Client: The target is an archaeal toxin of the HicA family, from a type II toxin-antitoxin system.

Target sequence: MMSNTVKLRPLPRRKVIRVLEKNGFKQVRSGKHITFKKIDTTGKVLTTWVPHHKEVTIFVIGYIAKQTGKTRDEFYRV

Starting minibinder: GEEEEEEEEEEGLSPEELAERIKDEMMDMVLERYARRLEEMYYRILRRNPGLSPALIERIDQRLQDIFMRRVNQFQQLFDQLKAELQQQ

Predicted structure:
């Protein structure tokens, strides 16, 4: 059995935040979770949130990727 | 920090701010716990079924991701409606 594209695992919140910031997202609010926003080239506001827990589960990473127009792989790449 | 620890300080919040606070807390508490349960289920399935093909593993992963996305979208729709109603008097 092979699973050799990217091995799914929880990621540190810090890494998820770094990916968002490298892609132009800015933190706009911090409470029970951290809200990030970016205005894309068409003027559309992209919004996502990052939980405060120190690790982000694999399905929340997938959610964030979809909300931001990214692939899940981009969060696992260094 | 000065984040609200026990949510005992709702004074001075507009209806819009209160709705956003409630949405934030529900998404953090319920959907993160739900996401963790789904993740635990994913790993339990893999651990208990070591002979699963990579294709089936990817299908299980995608199904669980879809279930999670659907639940999050449902909550977001409900709170978007609540927020709109609070902005009407």
């Amino acid at each position: 059995m092979m699973s050799n594209t990217v091995k799914l695992r929880p990621l540190p919140r810090r890494k998820v935040i770094r990916v968002l910031e490298k892609n132009g997202f800015k933190q706009v609010r911090s409470g029970k979770h951290i809200t990030f926003k970016k205005i894309d080239t068409t003027g559309k506001v992209l919004t996502t949130w990052v939980p405060h827990h120190k690790e982000v589960t694999i399905f929340v990473i997938g959610y964030i990727a979809k909300q931001t127009g990214k692939t899940r792989d981009e969060f696992y790449r260094v | 920090g000065e984040e609200e620890e026990e949510e005992e300080e709702e004074e001075g919040l507009s209806p819009e701010e209160l709705a956003e606070r409630i949405k934030d807390e529900m998404m953090d508490m319920v959907l993160e716990r739900y996401a963790r349960r789904l993740e635990e289920m994913y790993y339990r399935i893999l651990r208990r079924n070591p002979g699963l093909s990579p294709a089936l593993i990817e299908r299980i992963d995608q199904r669980l991701q879809d279930i999670f996305m659907r639940r999050v979208n449902q909550f977001q729709q409900l709170f978007d409606q609540l927020k709109a109603e609070l902005q009407q008097q």

Consultant: All the structures and outcomes here are computed, and no measured affinity backs any of them.

Client: What does V72L do in the binder's second helix?

Consultant: It ranks about level with the starting design, which stays in place. Both valine and leucine rest against the target's Y63, so the extra carbon finds no new partner. Either of these nonpolar side chains seems adequate beside that ring.

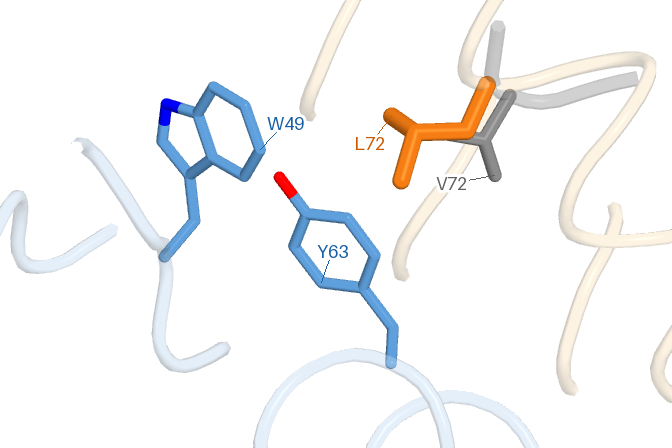
V72L is shown near the target's W49 and Y63, with the old side chain gray, the new one orange and target residues blue. In every panel, a dashed line is a polar contact in that particular model; the description keeps to bonds found in a majority of the models.

Client: What about L38E/F68W, one mutation in each helix?

Consultant: This mutant ranks far worse, and the prediction cannot place it reliably on the target. Originally, the binder's L38 lies against the target's F59, while the binder's F68 covers the target's F59, V60 and Y63. Burying a charge on this oily surface is probably costly, and tryptophan may be too bulky, but their effects cannot be separated.

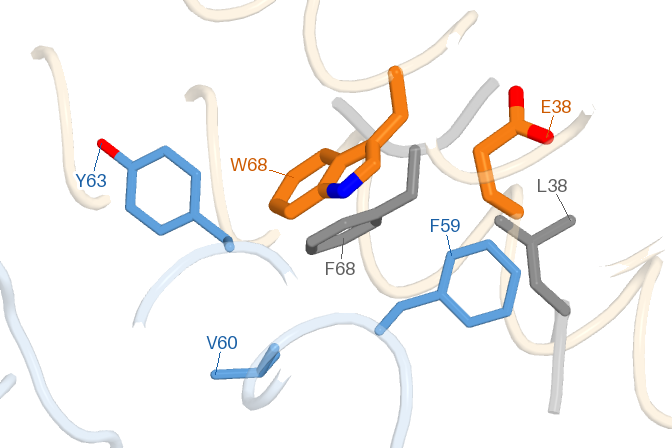
L38E/F68W is shown with the target's F59, V60 and Y63.

Client: How does E3N/Q65T fare?

Consultant: The ranking hardly moves. Binder position 3, in a loop, has no lasting target contact either way. The binder's Q65 lies against the target's F59 and G62, and hydrogen-bonds to its R72 and the backbone of F59. The shorter threonine only grazes F59 and R72, which suggests that those hydrogen bonds are dispensable.

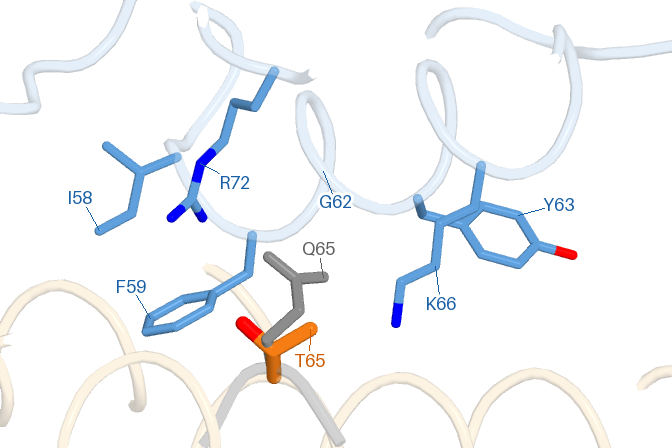
Q65T is shown among the target's I58, F59, G62, Y63, K66 and R72.

Client: And E39R/Q65Y?

Consultant: It scores far below the starting design, with no dependable bound structure. The binder's E39 normally sits against the target's T57, I58 and F59, hydrogen-bonding to the I58 backbone. Arginine reverses the charge and cannot accept a hydrogen bond as glutamate does, while tyrosine at binder position 65 may crowd the target helix around G62. Either mutation could be responsible.

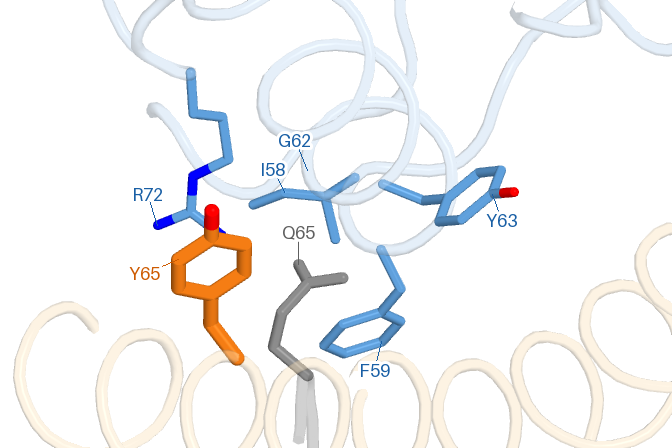
Q65Y is shown with the target's I58, F59, G62, Y63 and R72.

Client: What happens with E25N in the first helix?

Consultant: There is no real change in rank. The binder's E25 leans on K32 in a target loop, whereas the shorter, neutral asparagine scarcely reaches it. Although glutamate and lysine carry opposite charges, this contact appears to contribute little.

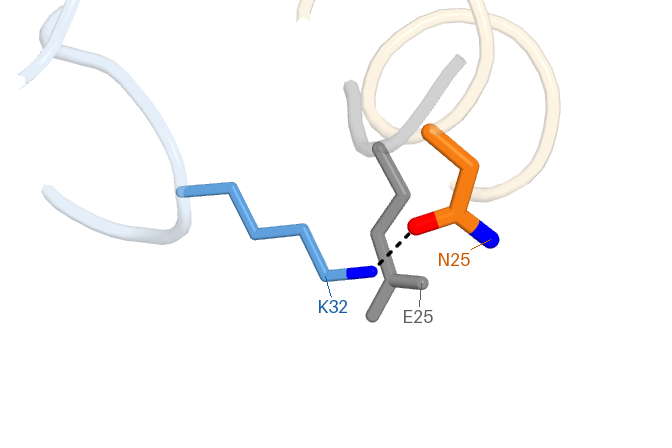
E25N is shown beside the target's K32.

Client: What about E4N?

Consultant: It scores about the same as the starting design. Neither side chain keeps a contact with the target from this loop near the binder's N-terminus. The binder's D24 picks up a contact with the target's K32, with no evident benefit.

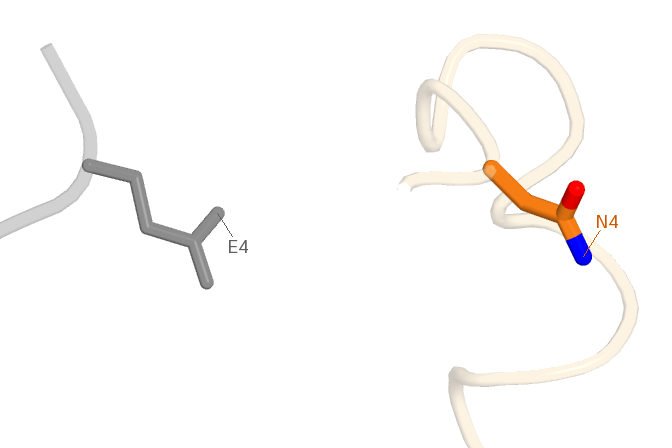
E4N is shown with the old binder laid onto the new pose and no target residue close enough to draw.

Client: Does Q76V make a difference?

Consultant: The mutant ranks neither better nor worse. The binder's Q76, in the second helix, only brushes the target's W49 and Y63, and valine loses even that. In this design there is apparently little to give up there.

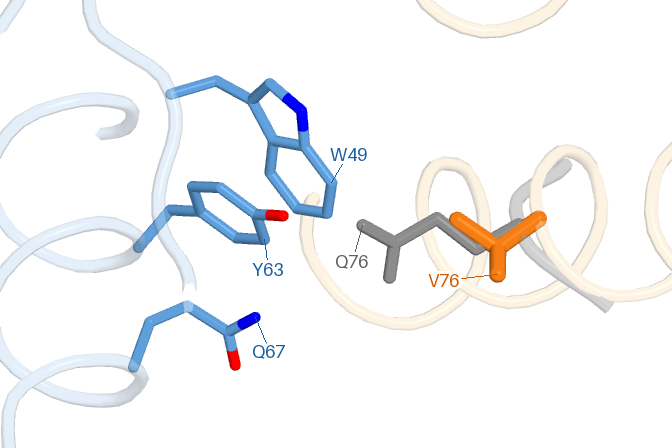
Q76V is shown near the target's W49, Y63 and Q67.

Client: How does G51I/P54M turn out?

Consultant: It ranks worse, so the starting design remains the best design so far. Binder position 51, in the loop between the helices, stays off the target. The binder's P54 touches the target's M1 and M2, while methionine meets T5 and V6 instead. Binder residues E25, E32 and D61 also lose contacts with the target's K32, P51 and L8, respectively. Glycine and proline often shape turns, so replacing both may disturb how the helices lie.

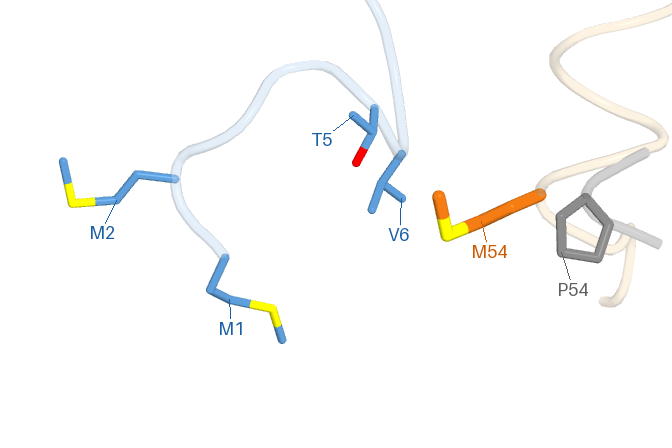
P54M is shown with the target's M1, M2, T5 and V6.

Client: What does A35I do in the first helix?

Consultant: The mutant falls far below the best design so far, and its position on the target becomes uncertain. The binder's A35 makes only faint contact with the target's T57, F59 and V60. That could look like a gap to fill, but the result suggests there is no room for a larger, branched side chain.

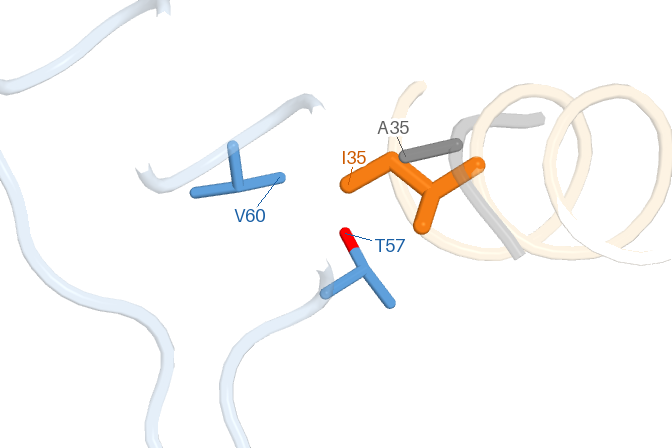
A35I is shown laid onto the earlier design's pose, beside the target's T57 and V60.

Client: And D61Y/M69I in the second helix?

Consultant: This pair ranks better, and both mutations carry forward in the best design so far. The binder's D61 touches the target's L8 and forms a salt bridge with its R72. Tyrosine spreads across the target's L8, I58, F59 and R72, and hydrogen-bonds to the I58 backbone. The binder's E58 takes over the salt bridge, while its Q65 loses the hydrogen bond to R72.

At binder position 69, methionine lies against the target's Y63 and K66, which isoleucine only skims. An aromatic ring covering a largely nonpolar patch is the likelier source of the gain, though neither mutation is tested alone.

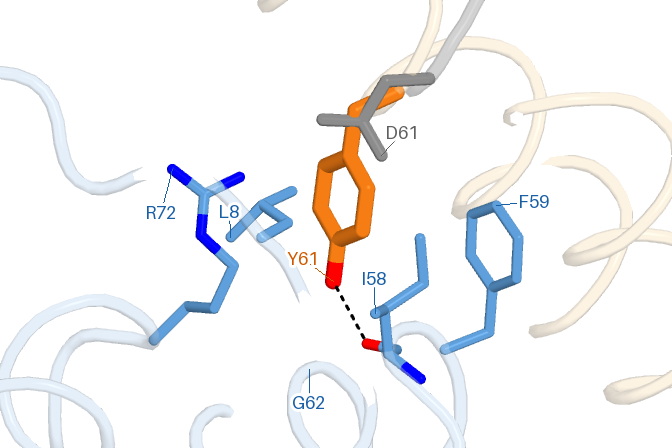
D61Y is shown among the target's L8, I58, F59, G62 and R72.

Client: What comes of E32H/Y61W on that background?

Consultant: It ties, roughly, with the best design so far and is not kept. Binder position 32 trades packing on the target's P51 for packing and a hydrogen bond with its H53. Tryptophan at binder position 61 covers the same target residues as tyrosine, plus G62, but lacks the backbone hydrogen bond. Either large ring seems acceptable, although the two mutations could offset each other.

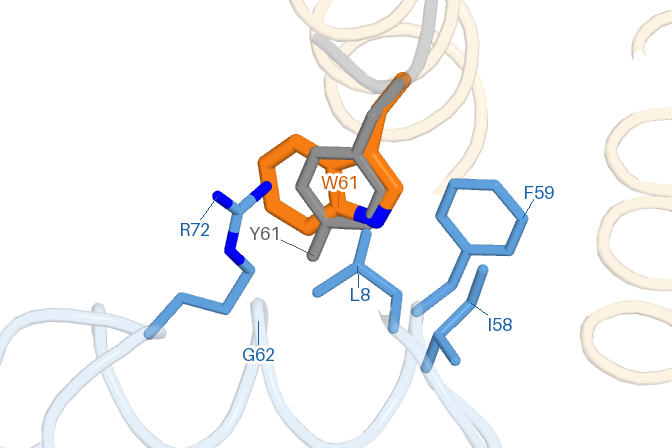
Y61W is shown with the target's L8, I58, F59, G62 and R72.

Client: How does A35G compare?

Consultant: It scores above the best design so far and takes its place, joining D61Y/M69I. Like alanine, glycine only grazes the target's T57, F59 and V60. The differences appear earlier in the first helix, where the binder's R21 now meets the target's G31, and its K23 meets the target's W49. The binder's D24 gains a hydrogen bond to the target's S30, giving up its bonds to R29 and H33.

Glycine usually destabilizes a helix, but here losing the methyl group may let the helix settle differently against the target. That inference also fits the steep drop with isoleucine.

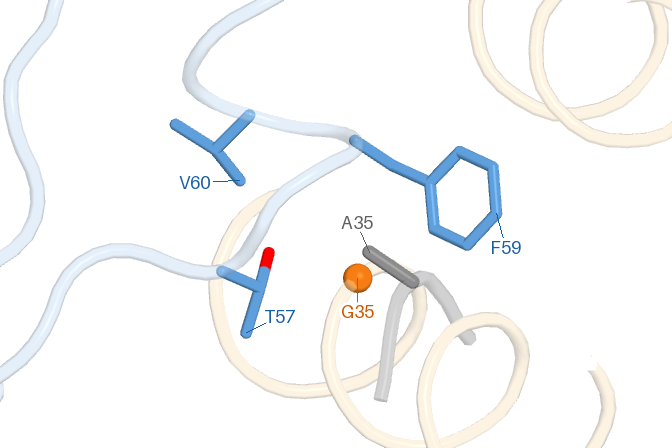
A35G is shown facing the target's T57, F59 and V60.

Client: What about R21L/M27I?

Consultant: The mutant ranks worse than the glycine-containing design. Leucine at binder position 21 loses arginine's contact with the target's G31, while isoleucine at 27 keeps methionine's contact with the target's W49 and adds H33. The binder's D24 loses hydrogen bonds to the target's S30 and T35, along with packing on I34. New contacts elsewhere, including a salt bridge from the binder's E25 to the target's K32, apparently do not compensate.

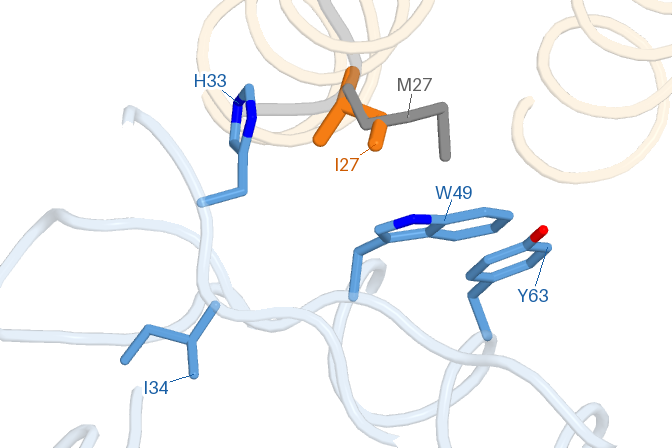
M27I is shown with the target's H33, I34, W49 and Y63.

Client: And L18A/P54G?

Consultant: The ranking is essentially unchanged, so neither mutation is adopted. In the current design, neither binder position holds a contact with the target, before or after mutation. The binder's D24 swaps its hydrogen bond to the target's S30 for one to the K32 backbone, so the S30 bond itself seems replaceable.

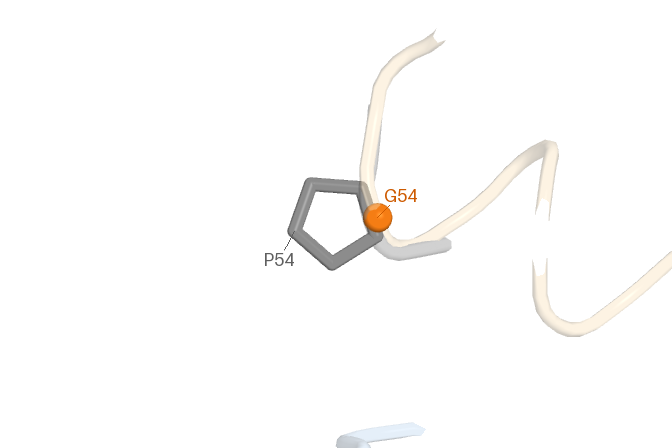
P54G is shown with no target residue close enough to draw.

Client: What is the result for E39Q/Y61A?

Consultant: It comes in below the best design so far. Glutamine at binder position 39 keeps the hydrogen bond to the target's I58 backbone and packs against T57 and I58, but loses P10 and F59. Alanine at binder position 61 only brushes the target's L8 and F59, surrendering tyrosine's broad coverage and hydrogen bond. Both mutations thin the packing around F59, which plausibly explains the decline without singling out either one.

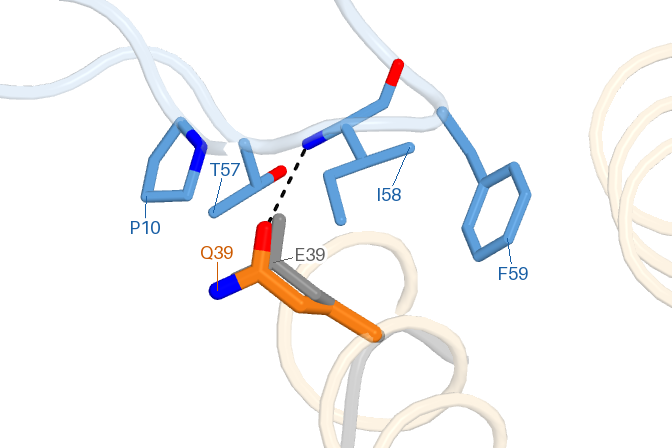
E39Q is shown with the target's P10, T57, I58 and F59.

Client: How does L31I do in the first helix?

Consultant: It ranks worse and is left out. The binder's L31 fits against the target's W49, P51 and Y63; isoleucine keeps W49 but exchanges the other two for V60. Binder residues R21, K23 and D24 also lose their links to the target's G31, W49 and S30, respectively. The side chains are the same size, so branching nearer the backbone probably spoils the fit.

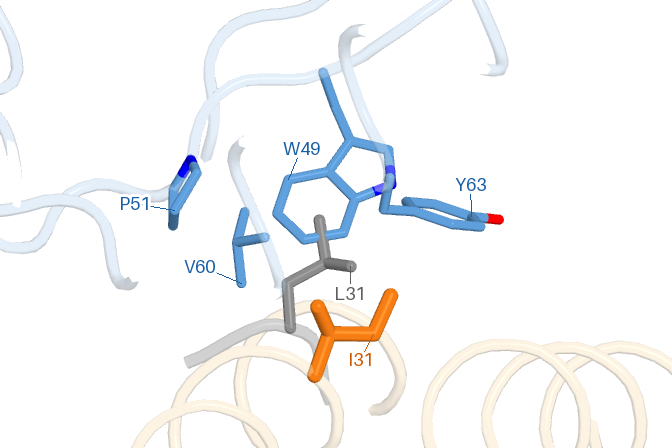
L31I is shown among the target's W49, P51, V60 and Y63.

Client: What about E8A/E25I?

Consultant: This mutant ranks about even with the best design so far, which stands. Binder position 8, in a loop, has no persistent target contact with either residue. Isoleucine at binder position 25, like asparagine earlier, loosens the contact with the target's K32, again suggesting that glutamate is optional there.

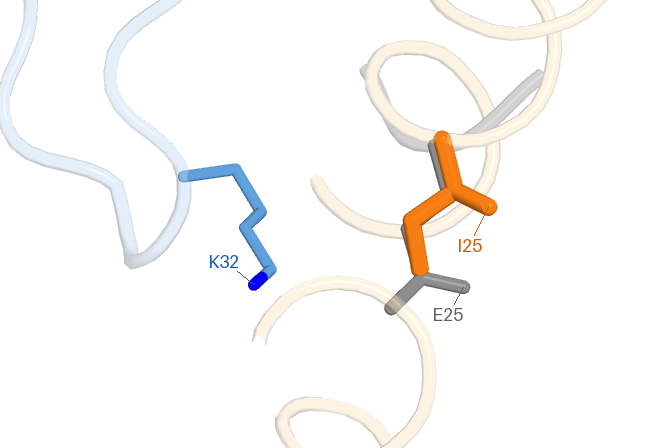
E25I is shown beside the target's K32.

Client: Which design is best overall?

Consultant: The one carrying A35G/D61Y/M69I. It ranks far better than the starting design, and its interface is predicted with confidence.

Final sequence: GEEEEEEEEEEGLSPEELAERIKDEMMDMVLERYGRRLEEMYYRILRRNPGLSPALIERIYQRLQDIFIRRVNQFQQLFDQLKAELQQQ

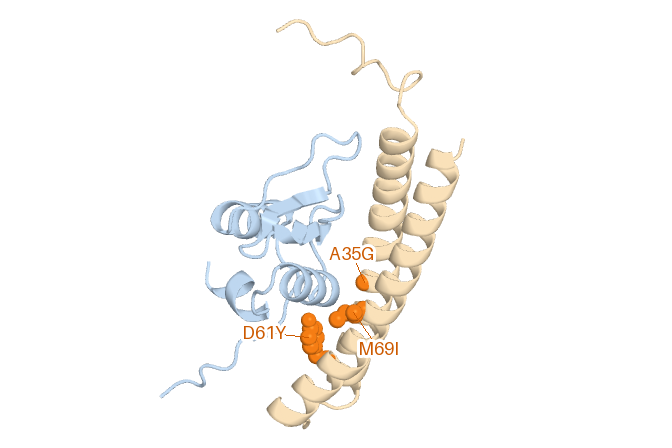
The whole final complex is shown with the target pale blue, the binder pale orange and the side chains that differ from the start as orange spheres.

Client: What does this target want from a binder?

Consultant: The predictions favor nonpolar coverage of the target's I58, F59, V60 and Y63, supplied by binder residues L38, Y42, L64 and F68, with a large aromatic side chain at binder position 61 reaching the target's L8 and R72. They favor leucine at binder position 31, against the target's W49 and P51, and minimal bulk at 35, where glycine does best. The binder's E39 is worth keeping for its packing and backbone hydrogen bond at the target's I58. Polar contacts from the binder's D24, D28 and E58 flank this core, though none is tested by mutation.

Binder positions 25, 72 and 76 and the N-terminal loop tolerate the substitutions tried. The clearest things to avoid are bulk at binder position 35 and isoleucine at 31. On the less certain evidence of paired mutations, the predictions also discourage a charge at 38, arginine at 39, larger side chains at 65 or 68, alanine at 61, and the R21L/M27I and G51I/P54M combinations.